# Substitutions in a helical minibinder against a GCN5-related N-acetyltransferase

A phenylalanine sits in a loop of the target, a GCN5-related N-acetyltransferase from Eubacteriales, offering an aromatic ring in an otherwise largely charged site. The starting binder, a helical protein of 74 residues, was modelled against this surface. All structures and binding outcomes here came from prediction, and none was measured.

Target sequence: MRTPILETERLLLRPLTSADAGAAFHNWSGDREATKYMRWELHQTVEDARAWLAREEKNVMSDTAYNWGFVLKTAGELIGSGGLFYTRKHDMMELGYILARSQWKQGLATEAARSIVEFANHTLRLSQLFCCHAVENTASGNVMRKVGFVYQNDGMYSSFDGKRMFRCKEYVLRFADAEPPC

Starting binder: METPKEEFLYAIDELFRMNGKSAYDEFKEILDKAEKDGKKFSEKDFKKLGEEVLKYLKENGPDKLEEWFKEKVK

At the start, binder residues E14, L15 and L54 gathered around that phenylalanine, F160, and E14 formed a salt bridge with target R39. Binder Y10, S22, Y24 and D25 met target R88. Each design made one substitution in the reference, meaning the best design up to that point.

## Design 1: M to G at position 18

The predicted effect of M to G at position 18 was weaker binding. The methionine, in helix 1, had only grazed target N59, yet the variant could not be placed reliably on the target. So faint a contact hardly explains the loss; glycine's flexibility may have loosened the helix in this particular sequence. The methionine stayed.

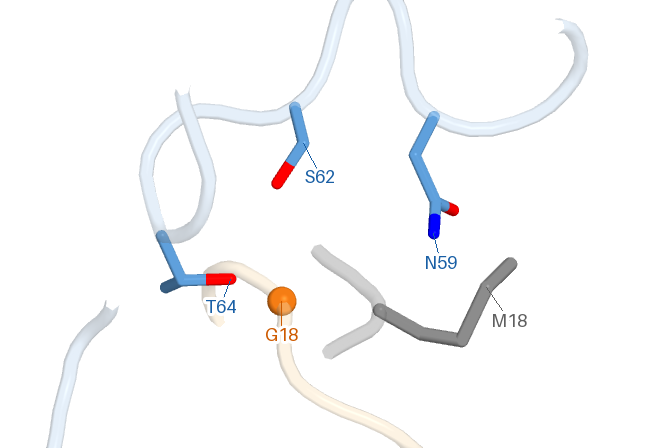
M to G at position 18, laid onto the earlier design's pose, with the old side chain gray, the new residue orange and target N59, S62 and T64 blue. Here and below, any dashes link polar atoms that lie close in one sampled model; only those that persist from model to model count as bonds in the text.

## Design 2: L to Y at position 54

I'd call L to Y at position 54 a predicted winner, and it became the reference. From helix 3, the leucine had rested against target F160 and D161. Tyrosine kept both contacts and reached target E41, hydrogen bonding to its backbone. Elsewhere, binder R17 settled against target Y86 and bonded to its backbone, while binder M18 met F160. The gain could have come from the longer, hydroxyl-tipped side chain or from these adjustments in helix 1.

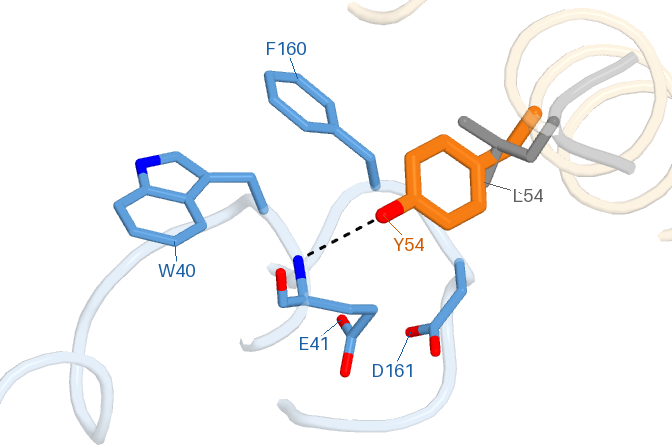
L to Y at position 54, with target W40, E41, F160 and D161.

## Design 3: E to I at position 2

With E to I at position 2, the modelled variant seemed to bind about as strongly as the reference. The glutamate, in the N-terminal loop, had brushed target K89, and isoleucine lay more fully against it. Added nonpolar contact perhaps just offset the loss of a complementary charge. The substitution was not kept.

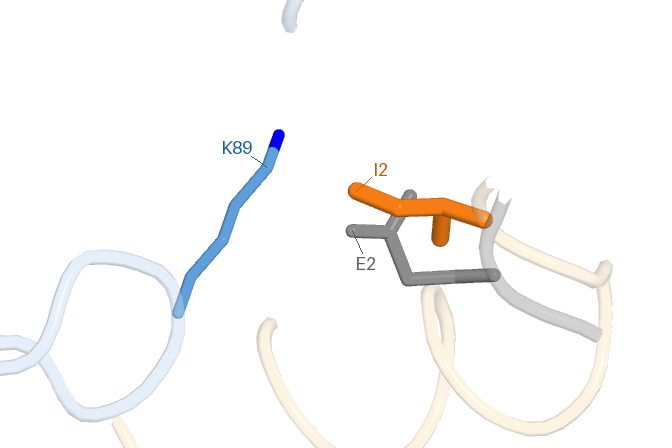
E to I at position 2, with target K89.

## Design 4: N to Y at position 19

Carrying N to Y at position 19, the binder was predicted to attach more firmly, and this became the reference. The helix 1 asparagine had touched and hydrogen bonded to target R55, while its backbone bonded to target N59. Tyrosine kept only the packing against R55, and binder R17 came close to the like charge of target R88. An aromatic ring offers arginine a broad surface, which plausibly outweighed those costs.

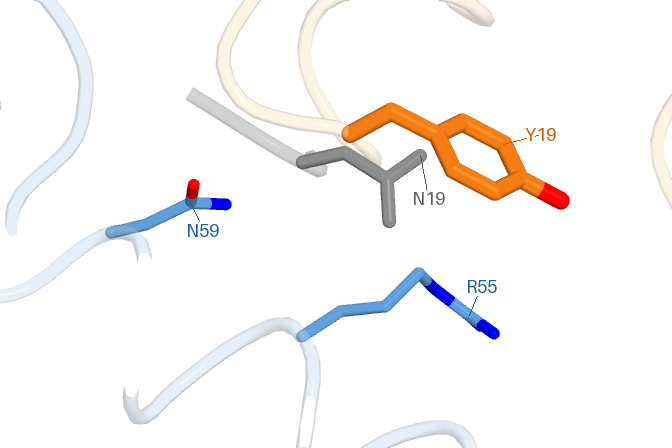
N to Y at position 19, with target R55 and N59.

## Design 5: R to K at position 17

The expected effect of R to K at position 17 was weaker binding, so arginine stayed. Both side chains reached from helix 1 to target Y86, but only arginine hydrogen bonded to its backbone. With lysine, binder E14 also met target T87 and approached the negative charge of target E94. Positive charge alone seemed insufficient without arginine's reach and flat guanidinium group.

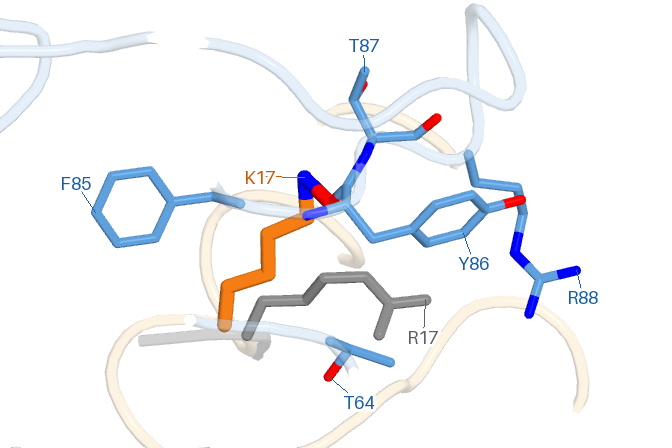
R to K at position 17, with target T64 and F85 through R88.

## Design 6: Y to S at position 24

I'd call Y to S at position 24 a predicted loser by a wide margin, and it was discarded. The tyrosine in helix 2 had leaned on target R88, and with serine no dependable binding arrangement emerged. Serine retains a hydroxyl but lacks the ring, so it probably left the long arginine side chain unsupported.

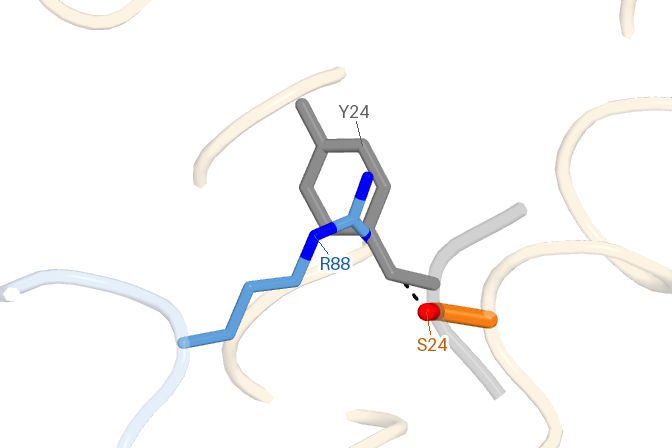
Y to S at position 24, with target R88.

## Design 7: A to T at position 11

With A to T at position 11, the variant appeared in the prediction to bind more strongly than the reference, and replaced it. Alanine, in helix 1, had made no consistent contact, whereas threonine skimmed target R39 and F160. Binder E2 also gained a salt bridge with target K89. Threonine may have filled a little space at the interface, though such light contacts leave the cause uncertain.

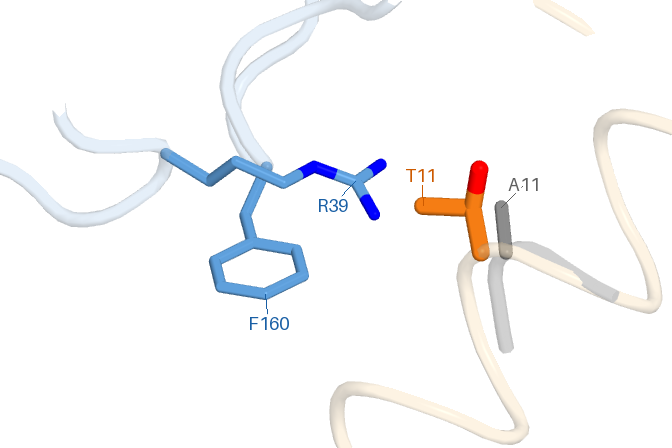
A to T at position 11, with target R39 and F160.

## Design 8: K to R at position 47

Carrying K to R at position 47, the binder was expected to attach about as firmly as before. The helix 3 lysine had only just reached target G162, and arginine found no lasting partner. The position looked peripheral, and lysine was retained.

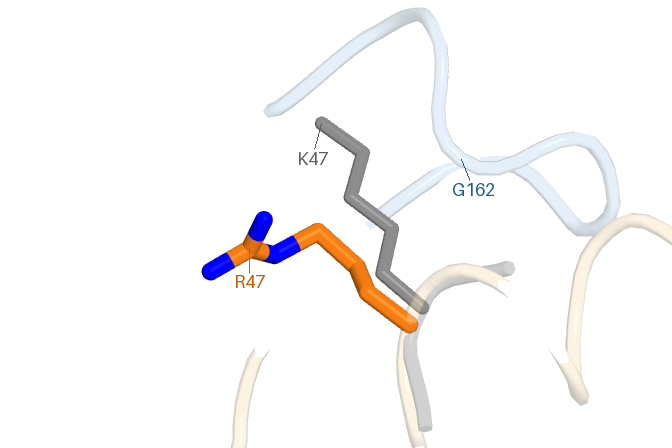
K to R at position 47, with target G162.

## Design 9: Y to Q at position 10

The computed effect of Y to Q at position 10 was much weaker binding. The helix 1 tyrosine had lain against target R88 and K89, while the glutamine variant had no convincing placement. A flexible amide was presumably a poor replacement for a rigid ring beside these long, basic side chains. The tyrosine stayed.

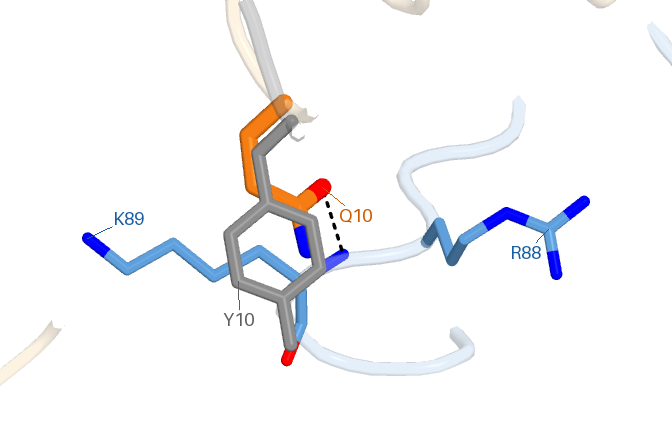
Y to Q at position 10, with target R88 and K89.

## Design 10: D to L at position 13

I'd call D to L at position 13 a heavy loser for predicted binding, and it was dropped. The aspartate in helix 1 had sat against target R88, and with leucine the binder's position became uncertain. Although no salt bridge was seen, a small acidic residue probably suited this positive patch better than a bulkier hydrophobic one.

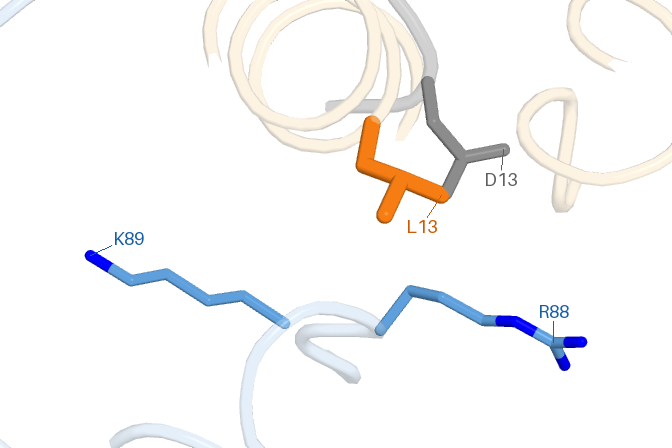
D to L at position 13, with target R88 and K89.

## Design 11: E to D at position 14

With E to D at position 14, the modelled variant seemed to bind more strongly, and it became the reference. Aspartate preserved the glutamate's salt bridge with target R39 and its contact with F160, and added a hydrogen bond to target T87. Removing one methylene drew the carboxylate closer to helix 1, apparently where it could serve both polar partners.

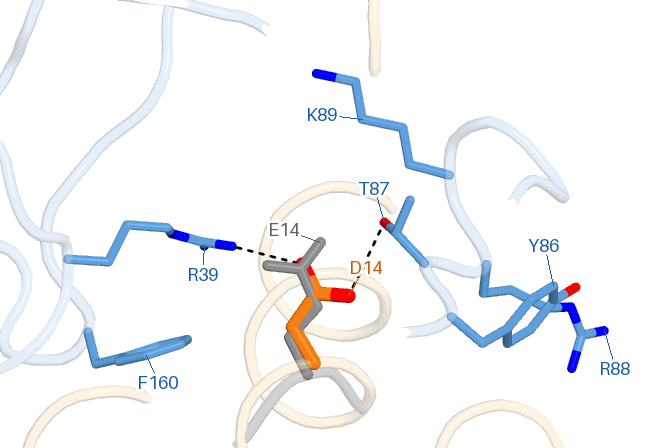
E to D at position 14, with target R39, Y86 through K89, and F160.

## Design 12: M to G at position 18

Carrying M to G at position 18, the current binder was predicted to attach about as firmly as the reference. Glycine lost the methionine's contact with target F160 but kept the backbone hydrogen bond to target N59, which needs no side chain. The same substitution had hurt the starting design, so the intervening changes may have made the interface more tolerant. Methionine was retained.

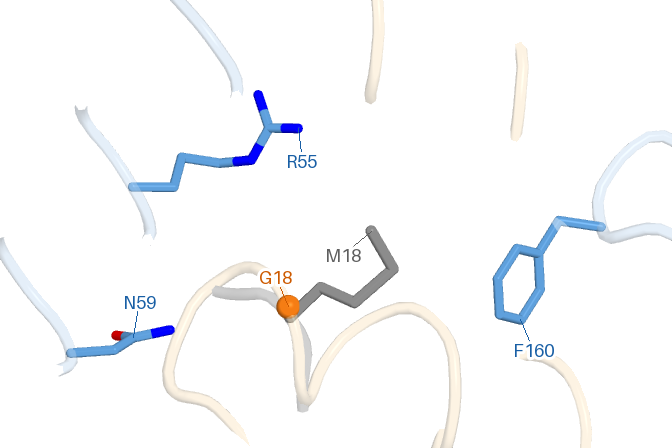
M to G at position 18, with target R55, N59 and F160.

## Design 13: R to G at position 17

The predicted effect of R to G at position 17 was weaker binding, and the reference stood. By now the arginine lay against target T64 and Y86, whereas glycine made only glancing contact with target N59. Taken with the lysine result, this suggested that arginine's length and shape mattered, although glycine may also have destabilized helix 1.

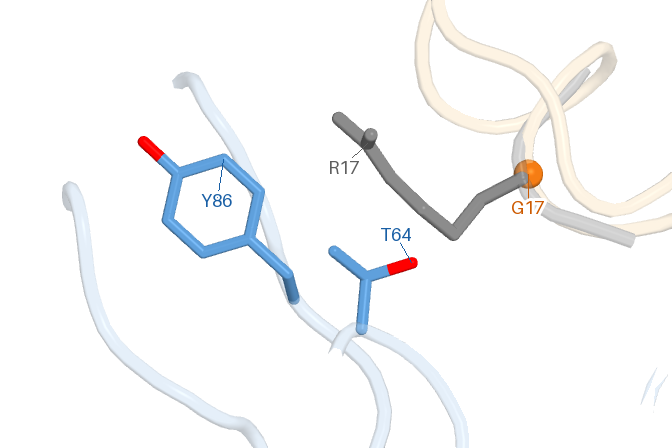
R to G at position 17, with target T64 and Y86.

## Design 14: Y to H at position 10

I'd call Y to H at position 10 neutral for predicted binding, and it was not adopted. Histidine rested on target R88 and K89 as tyrosine had. Given how poorly glutamine fared in an earlier reference, the useful feature was probably a flat aromatic ring, with the hydroxyl dispensable.

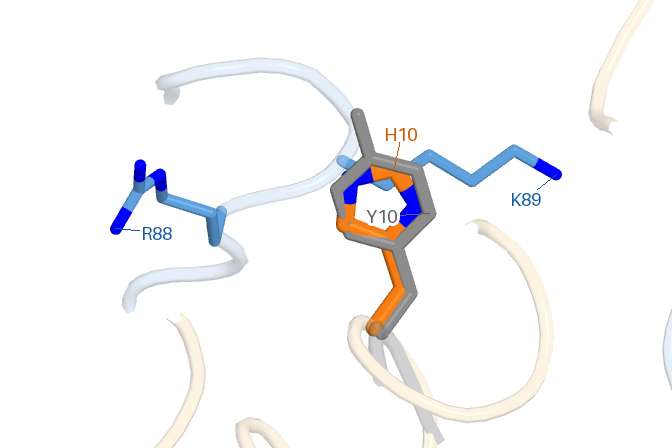
Y to H at position 10, with target R88 and K89.

## Design 15: Y to L at position 54

With Y to L at position 54, the variant appeared in the prediction to bind about as strongly as the reference. Leucine kept target F160 and D161 but lost E41. The tyrosine no longer showed its hydrogen bond to the E41 backbone in this reference, which may be why undoing an earlier gain made so little difference. Tyrosine remained.

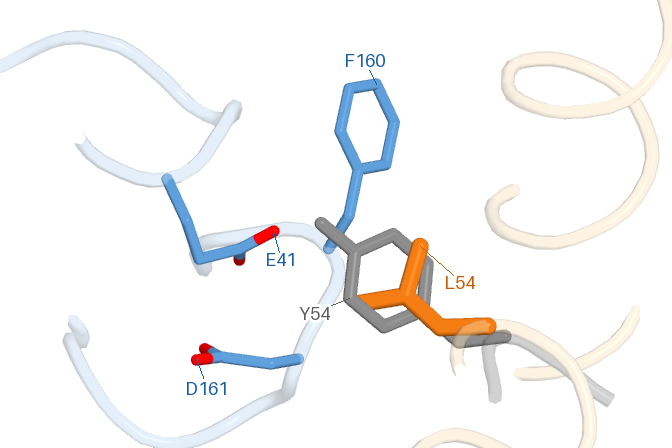
Y to L at position 54, with target E41, F160 and D161.

## Design 16: Y to N at position 19

Carrying Y to N at position 19, the binder was expected to attach less firmly, so tyrosine was kept. Asparagine recovered a hydrogen bond to target R55 but gave up the ring's packing against it. Both directions of this exchange favored tyrosine, perhaps because a surface hydrogen bond gains little when water can supply the same.

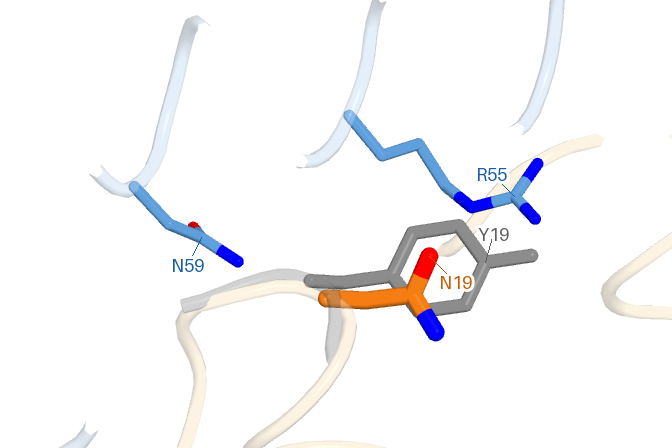
Y to N at position 19, with target R55 and N59.

## The final design

The best overall was design 11, with a confidently modelled interface and predicted binding far better than at the start. It carried A to T at position 11, E to D at position 14, N to Y at position 19 and L to Y at position 54.

Final binder: METPKEEFLYTIDDLFRMYGKSAYDEFKEILDKAEKDGKKFSEKDFKKLGEEVYKYLKENGPDKLEEWFKEKVK

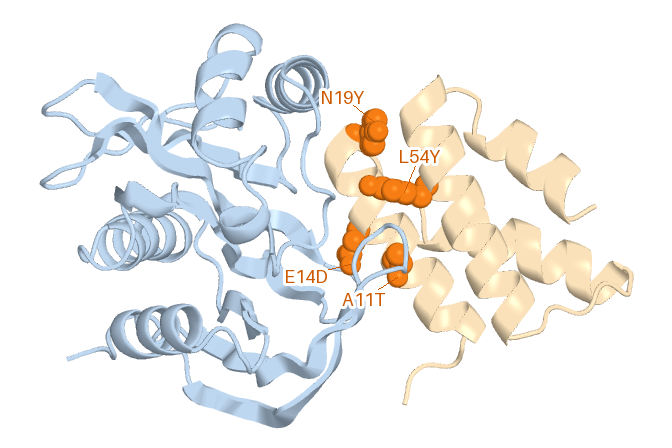
The final complex, with the target pale blue, the binder pale orange and the side chains that differ from the start as orange spheres.

## What this target wants

The predictions favored aromatic rings against the target's basic side chains: tyrosine or histidine at binder position 10 for R88 and K89, tyrosine at 24 for R88, and tyrosine at 19 for R55. They also favored aspartate at 13 near target R88, aspartate at 14 to link target R39 and T87, and arginine at 17 against target Y86. Binder D14, L15, M18 and Y54 covered target F160, with leucine serving about as well at 54 in the final background. Binder L15 and the salt bridge from binder D25 to target R88 were present at both start and finish, but went untested.

The predictions argued most strongly against glutamine at binder position 10, leucine at 13 and serine at 24, and also against lysine or glycine at 17 and asparagine at 19. Glycine at 18 was tolerated only in the improved binder, so a substitution's value has to be judged in the sequence that will carry it.